The target is a HIT family protein from Gammaproteobacteria.

Target sequence: MSVKLHPQLQADTYTLGQICDCTLLLHKNALIPWFILVPDTNENEIFKLTANHQAQINNATNQLAHFVESHFKTDKLNIATIGNIVAQLHIHIIGRFTDDFCWPAPVWGQADFAEYKEQDLLSIKQTLIDNKLIFI

Starting antibody Fv, with VH and VL each numbered sequentially: VH: QVQLQQPGTELVKPGASVKLSCKASGYTFTNYYIHWVKQRPGQGLEWIGHIDPDDGETNYNEKFKRMATLTVDKSSSTAYMQLSSLTSEDSAVYYCARTRPTYYGPFPYWGQGTSVTVSS VL: EIQMTQTTSSLSASLGDRVTISCRASQDISDYLNWYQQKPDGTVKLLIYYASILRSGVPSRFSGSGSGTDYSLTISNLEQEDIATYFCQQYDDDLRTFGGGTKLEIK

Folding the sequences together gives this model.
């Protein structure tokens, strides 16, 4: 039903549910609110998708971005696709703060790490469900 | 630059109340919690509580709940702590500090502290 | 409530020394521990959070270590500006608690 995740994406993240036709992931590093959308596709590049599929992904990205900004009170968002190590198409939506652990650098290549508490993970998931952003 | 500005001193009579201010600048005031911390002379630090400036929600250390009241004024980006029924044990330096609202985290920014002296 | 203990209340050391300040929690706090520096003028700065993560802009001669109930702050190559009182703080619980502090003096 859902897309098969690349092993590295699965290892680095918690699966939160589905948003539109994307799988929603949360990166395990609790230092920053770092979400990842994985579209249901075998293509590795957004521009190769149909116009309708690209519009659906943009809608999911925008809905998630609004949630991240309002829930975490972010100073900025970083929204990006990279794919140099994990080629499977995935979109990062990252909440940033001017006092976050690596500001102004992007979060990639940073060694600092903290684990989520289980209650914080459950709270994030429940808030997403309550706002009707994800389904299981 | 992020600043939390506090008045330097307050002199108060026993039994009276005092309202301490913490004026924030250099950031979006409603996006971060304001915490208050007590330090008696030559002693350690005690957490009093915090307030979410966005909706006014508070959380208190039970030890201080009956004497401390945290409020904010969004229009002036100022947090307040009112201390009531003061005794000599309440003579201390009181700091405000800032954290993010969603997760446990450190206090990366502190005010300079207000020294409160309770004497007759 | 989670009690934080810094058994050494004051410590003297020489410039260039390596100093270790200890902090013990009354229960496992899962690395949710901060270290603060309070200068003699009362100014408080965050040095380290989540037990070992150095805040941006803090000199690399500061480091944090430990786990469970036992944590340490290490200052290598001690400098004159390091004259201060150092506090640990746990944030595993909503009720944040601090250690009693360790005053560091340069002899």
């Amino acid at each position: 039903m859902s897309v098969k995740l690349h092993p590295q994406l699965q290892a680095d993240t918690y699966t939160l549910g589905q948003i539109c036709d994307c799988t929603l992931l949360l990166h395990k590093n609790a230092l920053i609110p770092w979400f990842i959308l994985v579209p249901d596709t075998n293509e590795n590049e957004i521009f190769k998708l149909t116009a309708n599929h690209q519009a659906q992904i943009n809608n999911a990205t925008n809905q998630l971005a609004h949630f991240v900004e309002s829930h975490f009170k972010t100073d900025k968002l970083n929204i990006a696709t990279i794919g140099n190590i994990v080629a499977q198409l995935h979109i990062h939506i990252i909440g940033r703060f001017t006092d976050d652990f690596c500001w102004p650098a992007p979060v990639w290549g940073q060694a600092d790490f903290a684990e989520y508490k289980e209650q914080d993970l459950l709270s994030i998931k429940q808030t997403l469900i309550d706002n009707k952003l994800i389904f299981i | 630059q992020v600043q939390l500005q506090q008045p330097g001193t307050e002199l108060v009579k026993p039994g009276a109340s005092v309202k301490l201010s913490c004026k924030a600048s250099g950031y979006t005031f409603t996006n971060y919690y304001i915490h208050w911390v007590k330090q008696r002379p030559g002693q350690g630090l005690e957490w009093i509580g915090h307030i979410d400036p966005d909706d006014g929600e508070t959380n208190y250390n039970e030890k201080f709940k009956r004497m401390a009241t945290l409020t904010v004024d969004k229009s002036s980006s100022t947090a307040y702590m009112q201390l009531s029924s003061l005794t000599s044990e309440d003579s201390a330096v009181y700091y405000c500090a800032r954290t993010r609202p969603t997760y446990y985290g450190p206090f990366p920014y502190w005010g300079q502290g207000t020294s409160v002296t309770v004497s007759s | 409530e989670i009690q934080m203990t810094q058994t050494t209340s004051s410590l003297s050391a020489s410039l260039g020394d390596r100093v270790t300040i200890s902090c013990r929690a009354s229960q496992d706090i899962s690395d949710y521990l901060n270290w603060y520096q309070q200068k003699p003028d009362g100014t408080v700065k965050l040095l380290i959070y989540y037990a070992s993560i150095l805040r941006s802009g803090v000199p690399s001669r500061f480091s944090g270590s430990g786990s469970g109930t036992d944590y340490s702050l290490t200052i290598s190559n001690l400098e004159q500006e390091d004259i201060a009182t150092y506090f640990c703080q746990q944030y595993d619980d909503d009720l944040r608690t601090f250690g009693g502090g360790t005053k560091l003096e340069i002899k």

All structures and changes in binding described here come from computer prediction, not from laboratory measurement.

Trial 1 is VH Asn31Trp/Asp54Arg. Both original residues engage target Lys73: Asn31, in CDR-H1, lies against it and hydrogen bonds to its backbone, while Asp54, in CDR-H2, forms a salt bridge with it. The modelled interface deteriorates sharply. The antibody can no longer be placed reliably. Arginine probably turns an attraction to the lysine into repulsion, and tryptophan may crowd the site, but their effects cannot be separated here.

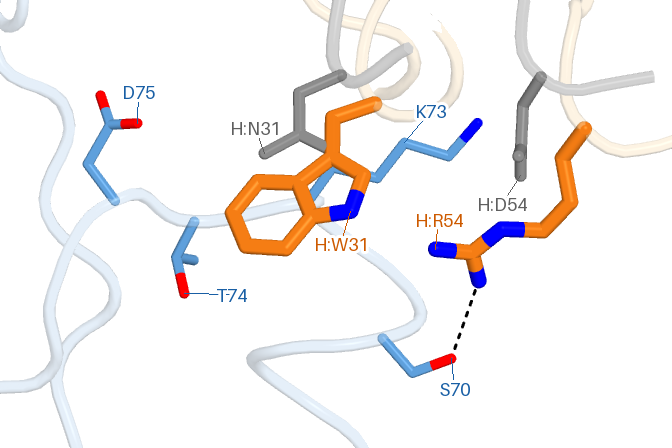
VH Asn31Trp/Asp54Arg near target Ser70, Lys73, Thr74 and Asp75, with old side chains gray, new ones orange and target residues blue. Here and below, any dashes link polar atoms that lie close in one sampled model; the description keeps to bonds found in a majority of the models.

Trial 2 makes the swap VH Thr102Tyr in CDR-H3. The threonine hydrogen bonds to the backbone of target His71 and touches Phe72. Predicted affinity is essentially unchanged, and the starting design stays. The tyrosine rests against His71 but keeps neither original interaction, and VH Tyr103 loses touch with target Tyr116. The added ring may roughly repay what is lost.

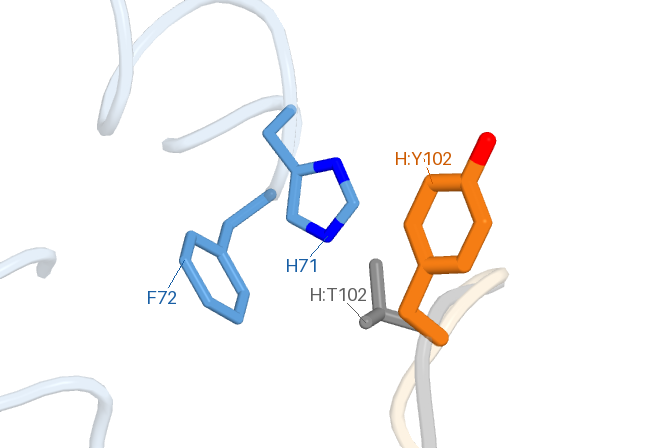
VH Thr102Tyr beside target His71 and Phe72.

Trial 3 combines VH Arg100Gly with VL Tyr50Pro. Arg100, in CDR-H3, holds target Asp99 through a salt bridge and a backbone hydrogen bond, and leans on Phe97 and Asp100. Tyr50, in CDR-L2, covers target Ala114 and hydrogen bonds to the backbone of Glu115. This variant is predicted to bind far more weakly. Its position on the target is uncertain, plausibly because neither glycine nor proline can replace the reach and hydrogen bonding of these side chains.

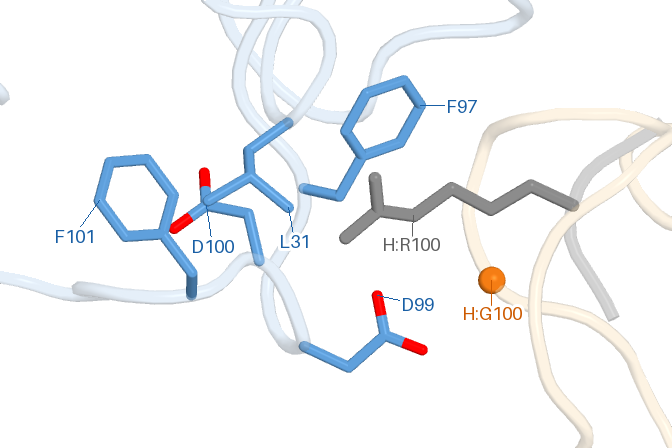
VH Arg100Gly, overlaid on the earlier design's pose, near target Phe97, Asp99 and Asp100.

Trial 4 is VL Tyr50Phe/Tyr91Glu. Tyr50 again starts with its contacts to target Ala114 and Glu115, while Tyr91, in CDR-L3, only grazes Lys117. By the model, the antibody is much less likely to bind. No dependable complex emerges. Phenylalanine lacks the hydroxyl that presumably bonds to Glu115, and glutamate puts a charge where a ring stood. Either could be responsible.

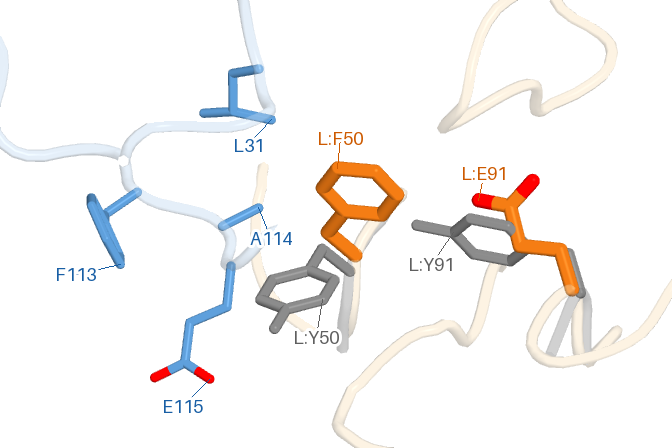
VL Tyr50Phe/Tyr91Glu with target Leu31, Phe113, Ala114 and Glu115.

Trial 5 changes two CDR-H3 residues, VH Arg100Lys/Tyr104Trp. Arg100 grips target Asp99, whereas Tyr104 has no consistent partner on the target. The pair is expected to reduce affinity. The binding geometry is left unresolved. Lysine keeps the charge but lacks arginine's flat, multiply hydrogen-bonding tip, which may matter, as may the extra bulk of tryptophan.

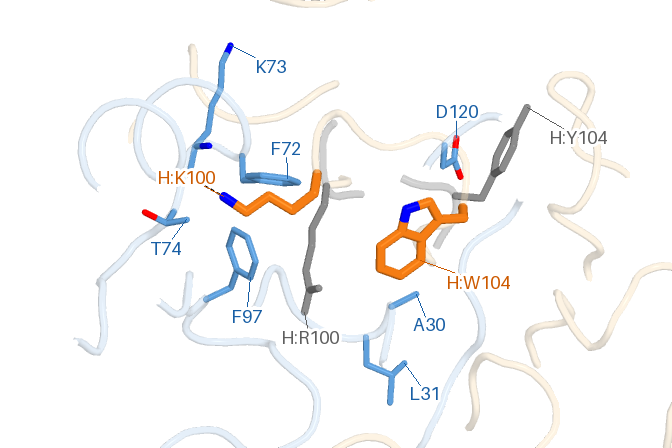
VH Arg100Lys/Tyr104Trp with target residues including Leu31, Phe72 and Phe97.

Trial 6 replaces that same unengaged tyrosine alone, as VH Tyr104Ile. The modelled interface improves, making this the best design so far. Isoleucine finds no consistent partner either, and VH Thr102 loses its contact with target Phe72, so the contacts do not explain the gain. A smaller, branched side chain might help the loop settle.

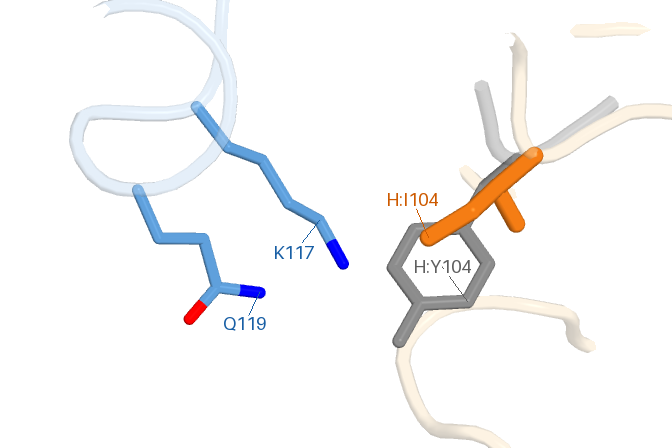
VH Tyr104Ile with target Lys117 and Gln119.

Trial 7, built on the Ile104 design, is VH Asn31Asp. Here the asparagine lies against target Lys73. The swap is expected to reduce affinity greatly. The model cannot settle on a placement. An acid beside a lysine looks attractive, but target Asp75 is also nearby and might repel it, and aspartate cannot donate a side-chain hydrogen bond as asparagine can.

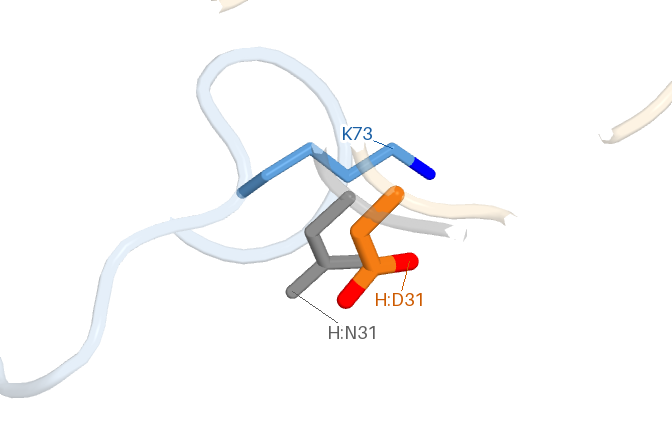
VH Asn31Asp beside target Lys73.

Trial 8 is VL Tyr32Trp/Ile53Thr. Tyr32, in CDR-L1, rests on target Lys117, and Ile53, in CDR-L2, touches target Leu31 and Asp112. Much weaker binding is predicted. There is no trustworthy structure to inspect. Tryptophan may be too large beside the lysine, or threonine too small and polar to cover the leucine.

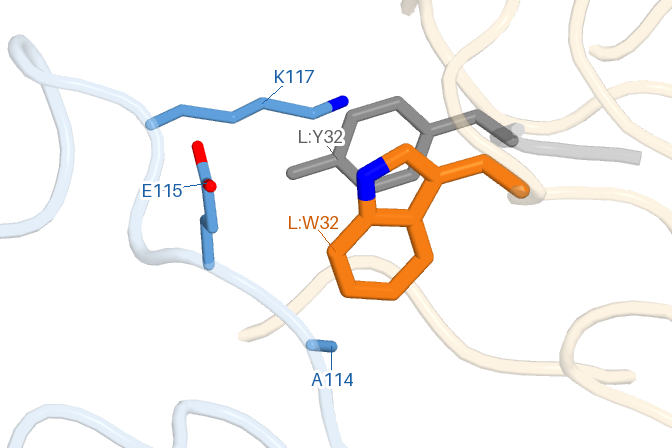
VL Tyr32Trp near target Ala114, Glu115 and Lys117.

Trial 9 tests VH Asn31Trp by itself, again replacing the asparagine that meets target Lys73. The variant is less likely to bind, by the model. Tryptophan still touches Lys73, but the salt bridge from VH Asp54 to that lysine disappears, perhaps disturbed by the large ring. Together with the aspartate result, this suggests that position 31 suits a small, neutral, polar residue.

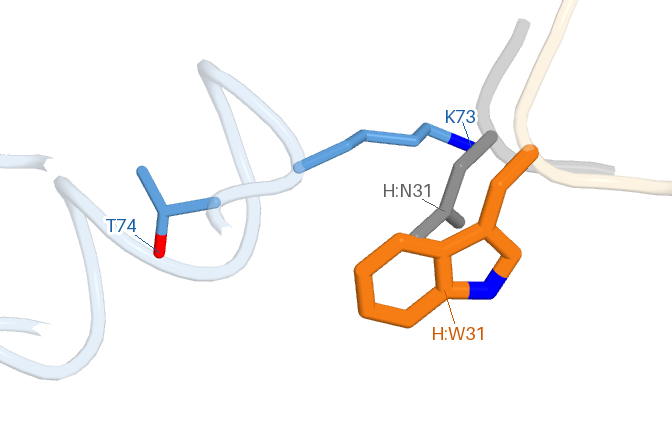
VH Asn31Trp beside target Lys73 and Thr74.

Trial 10, VL Tyr50Gly, removes the side chain that covers target Ala114 and bonds to the Glu115 backbone. The modelled interface deteriorates severely. The antibody has no well-defined position. Since this is a single swap, it supports the inference that the packing and hydrogen bonding at position 50 help anchor VL.

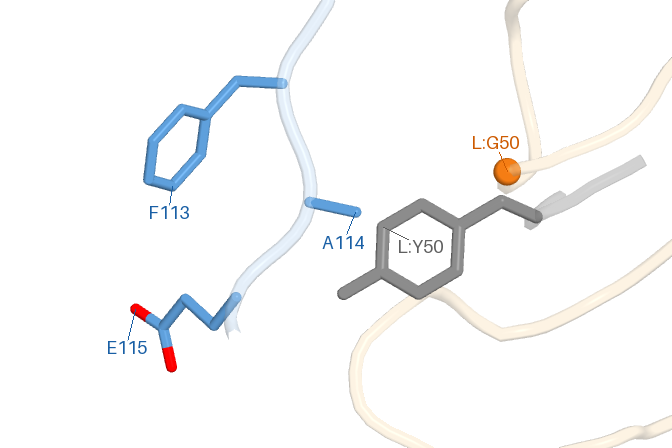
VL Tyr50Gly with target Phe113, Ala114 and Glu115.

Trial 11 pairs VH Pro101Asn with VL Asp92Tyr. Pro101, in CDR-H3, makes no lasting target contact. Asp92, in CDR-L3, holds target Lys117 through a salt bridge and a hydrogen bond from its own backbone. The antibody is predicted to bind more tightly, and both swaps are carried forward. Asn101 reaches target Lys73, and VH Tyr103 gains a contact with target Ile124. Tyr92 keeps the backbone bond and trades the salt bridge for packing against Lys117. A ring can suit lysine's long hydrocarbon stem, and removing proline may free CDR-H3, but neither swap can be credited alone.

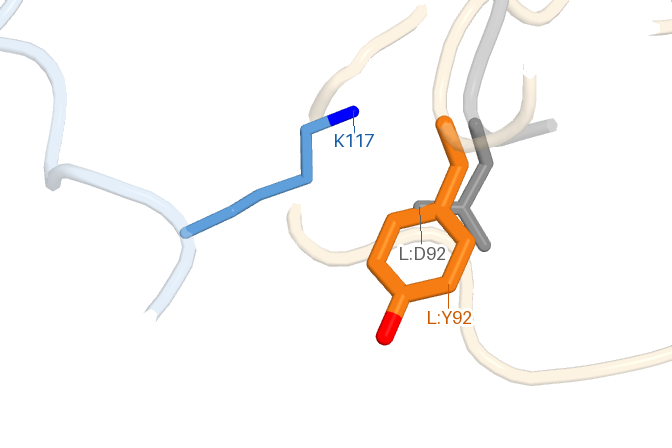
VL Asp92Tyr beside target Lys117.

Trial 12 is VH Tyr103Ile with VL Tyr50Arg. Tyr103, in CDR-H3, now hydrogen bonds to target His71 and touches Phe72, Asp120 and Ile124. Tyr50 contacts target Phe113, Ala114 and the Glu115 backbone. A large reduction in affinity is expected. Ile103 has no stable contact with the target. Arg50 preserves the Ala114 and Glu115 interactions but loses Phe113, and VL Tyr32 loses its own bond to the Glu115 backbone. Losses on both chains probably contribute.

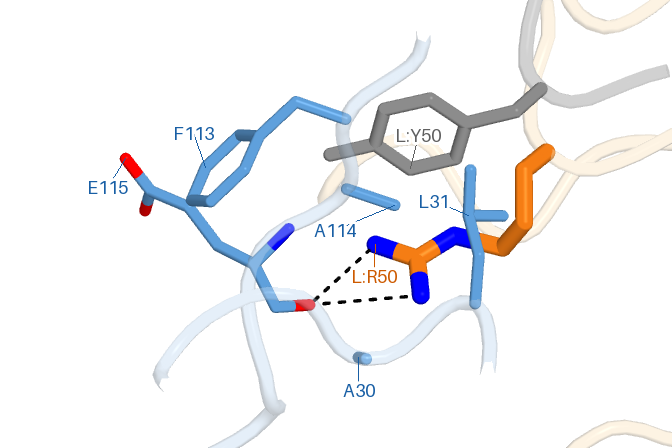
VL Tyr50Arg with target residues including Phe113, Ala114 and Glu115.

Trial 13 makes the single swap VH Arg100Trp. The arginine lies on target Phe97 and forms a salt bridge with Asp99. By the model, binding becomes far less likely. No convincing arrangement is found. Tryptophan could cover a phenylalanine but cannot pair with an acid. As the variants carrying glycine and lysine also fell behind, this site seems to favor arginine's particular combination of charge and shape.

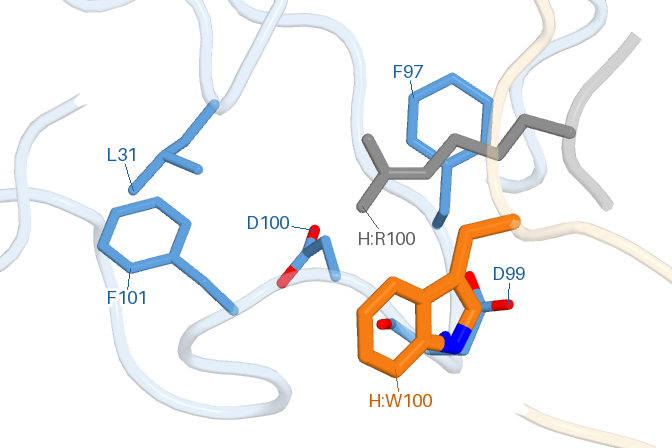
VH Arg100Trp, superimposed on the earlier design's pose, near target Phe97, Asp99 and Asp100.

Trial 14 is VL Tyr91Phe/Arg96Trp, both in CDR-L3. Tyr91 just brushes target Lys117, and Arg96 has no regular target contact. The pair is expected to enhance affinity and joins the best design so far. Phe91 still only brushes Lys117, Trp96 stays unengaged, and VH Asn101 loses its contact with target Lys73. Target contacts offer no explanation, though better packing within the antibody is possible.

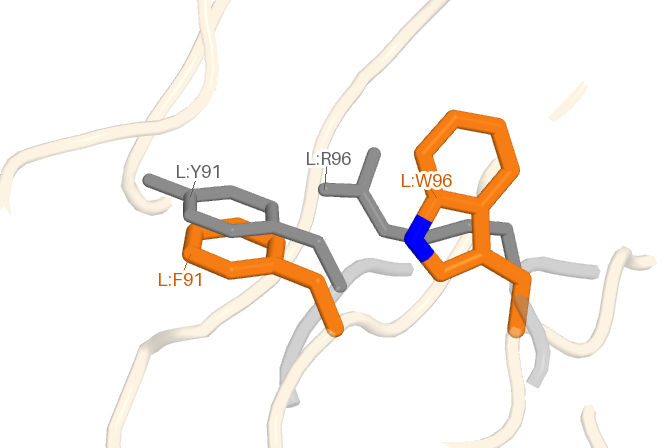
VL Tyr91Phe/Arg96Trp, with no target residue close enough to be drawn.

Trial 15 is VH Tyr103Pro. The tyrosine now touches target Phe72, Asp120, Ser123 and Ile124, and hydrogen bonds to Ser123. The modelled interface improves, and the swap is kept. Proline sits against target Tyr116 and Asp120, giving up the other interactions. Its rigid ring may hold CDR-H3 in a better-fitting shape, something the isoleucine of trial 12 would not do in the same way.

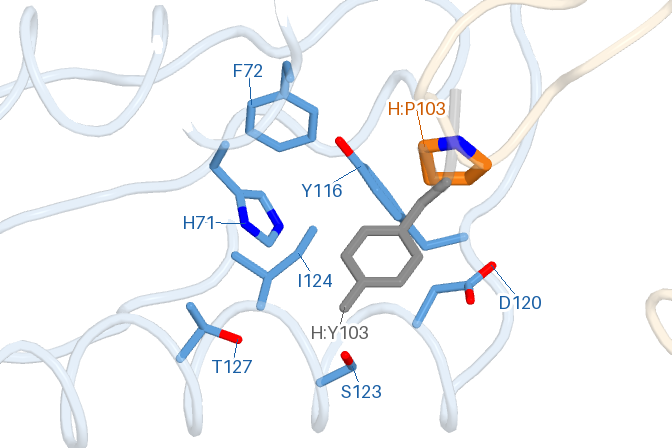
VH Tyr103Pro among target residues including Phe72, Tyr116, Asp120, Ser123 and Ile124.

The best design overall carries VH Pro101Asn/Tyr103Pro/Tyr104Ile and VL Tyr91Phe/Asp92Tyr/Arg96Trp. It is predicted to bind far more tightly than the starting antibody, with a confidently modelled interface.

Final sequences: VH: QVQLQQPGTELVKPGASVKLSCKASGYTFTNYYIHWVKQRPGQGLEWIGHIDPDDGETNYNEKFKRMATLTVDKSSSTAYMQLSSLTSEDSAVYYCARTRNTPIGPFPYWGQGTSVTVSS VL: EIQMTQTTSSLSASLGDRVTISCRASQDISDYLNWYQQKPDGTVKLLIYYASILRSGVPSRFSGSGSGTDYSLTISNLEQEDIATYFCQQFYDDLWTFGGGTKLEIK

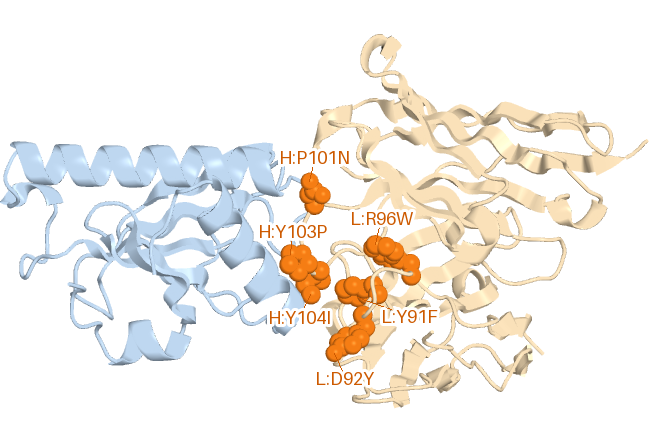
The final complex, with the target pale blue, the antibody pale orange and side chains that differ from the start as orange spheres.

Against this target, the predictions favor keeping a set of charged and polar anchors. VH Arg98 and Arg100 pair with target Asp99, and Arg100 also rests on Phe97. Target Lys73 is met by the acids VH Asp52 and Asp54 and by neutral VH Asn31, while VH Tyr32 bonds to target Asp75. VL Tyr32 and Tyr50 supply both packing and hydrogen bonds to the target backbone around Glu115. VL Tyr92 lies along target Lys117, and VL Ile53 covers target Leu31.

Between these anchors, the predictions favor compact side chains in CDR-H3. In the final model, VH Asn101 meets target Phe72, VH Thr102 meets Pro33 and Phe97, VH Pro103 meets Tyr116 and Asp120, and VH Ile104 now reaches Ala30, Leu31 and Ala114. Aromatic residues at VL 91 and 96 are favored as a pair, despite little direct contact. The changes to avoid, by the model, are replacing VH Arg100 or VL Tyr50 and putting bulk or negative charge at VH 31. Charge reversal at VH 54, an acid at VL 91, isoleucine at VH 103 and VL Tyr32Trp/Ile53Thr also look risky, though each was tried only in combination.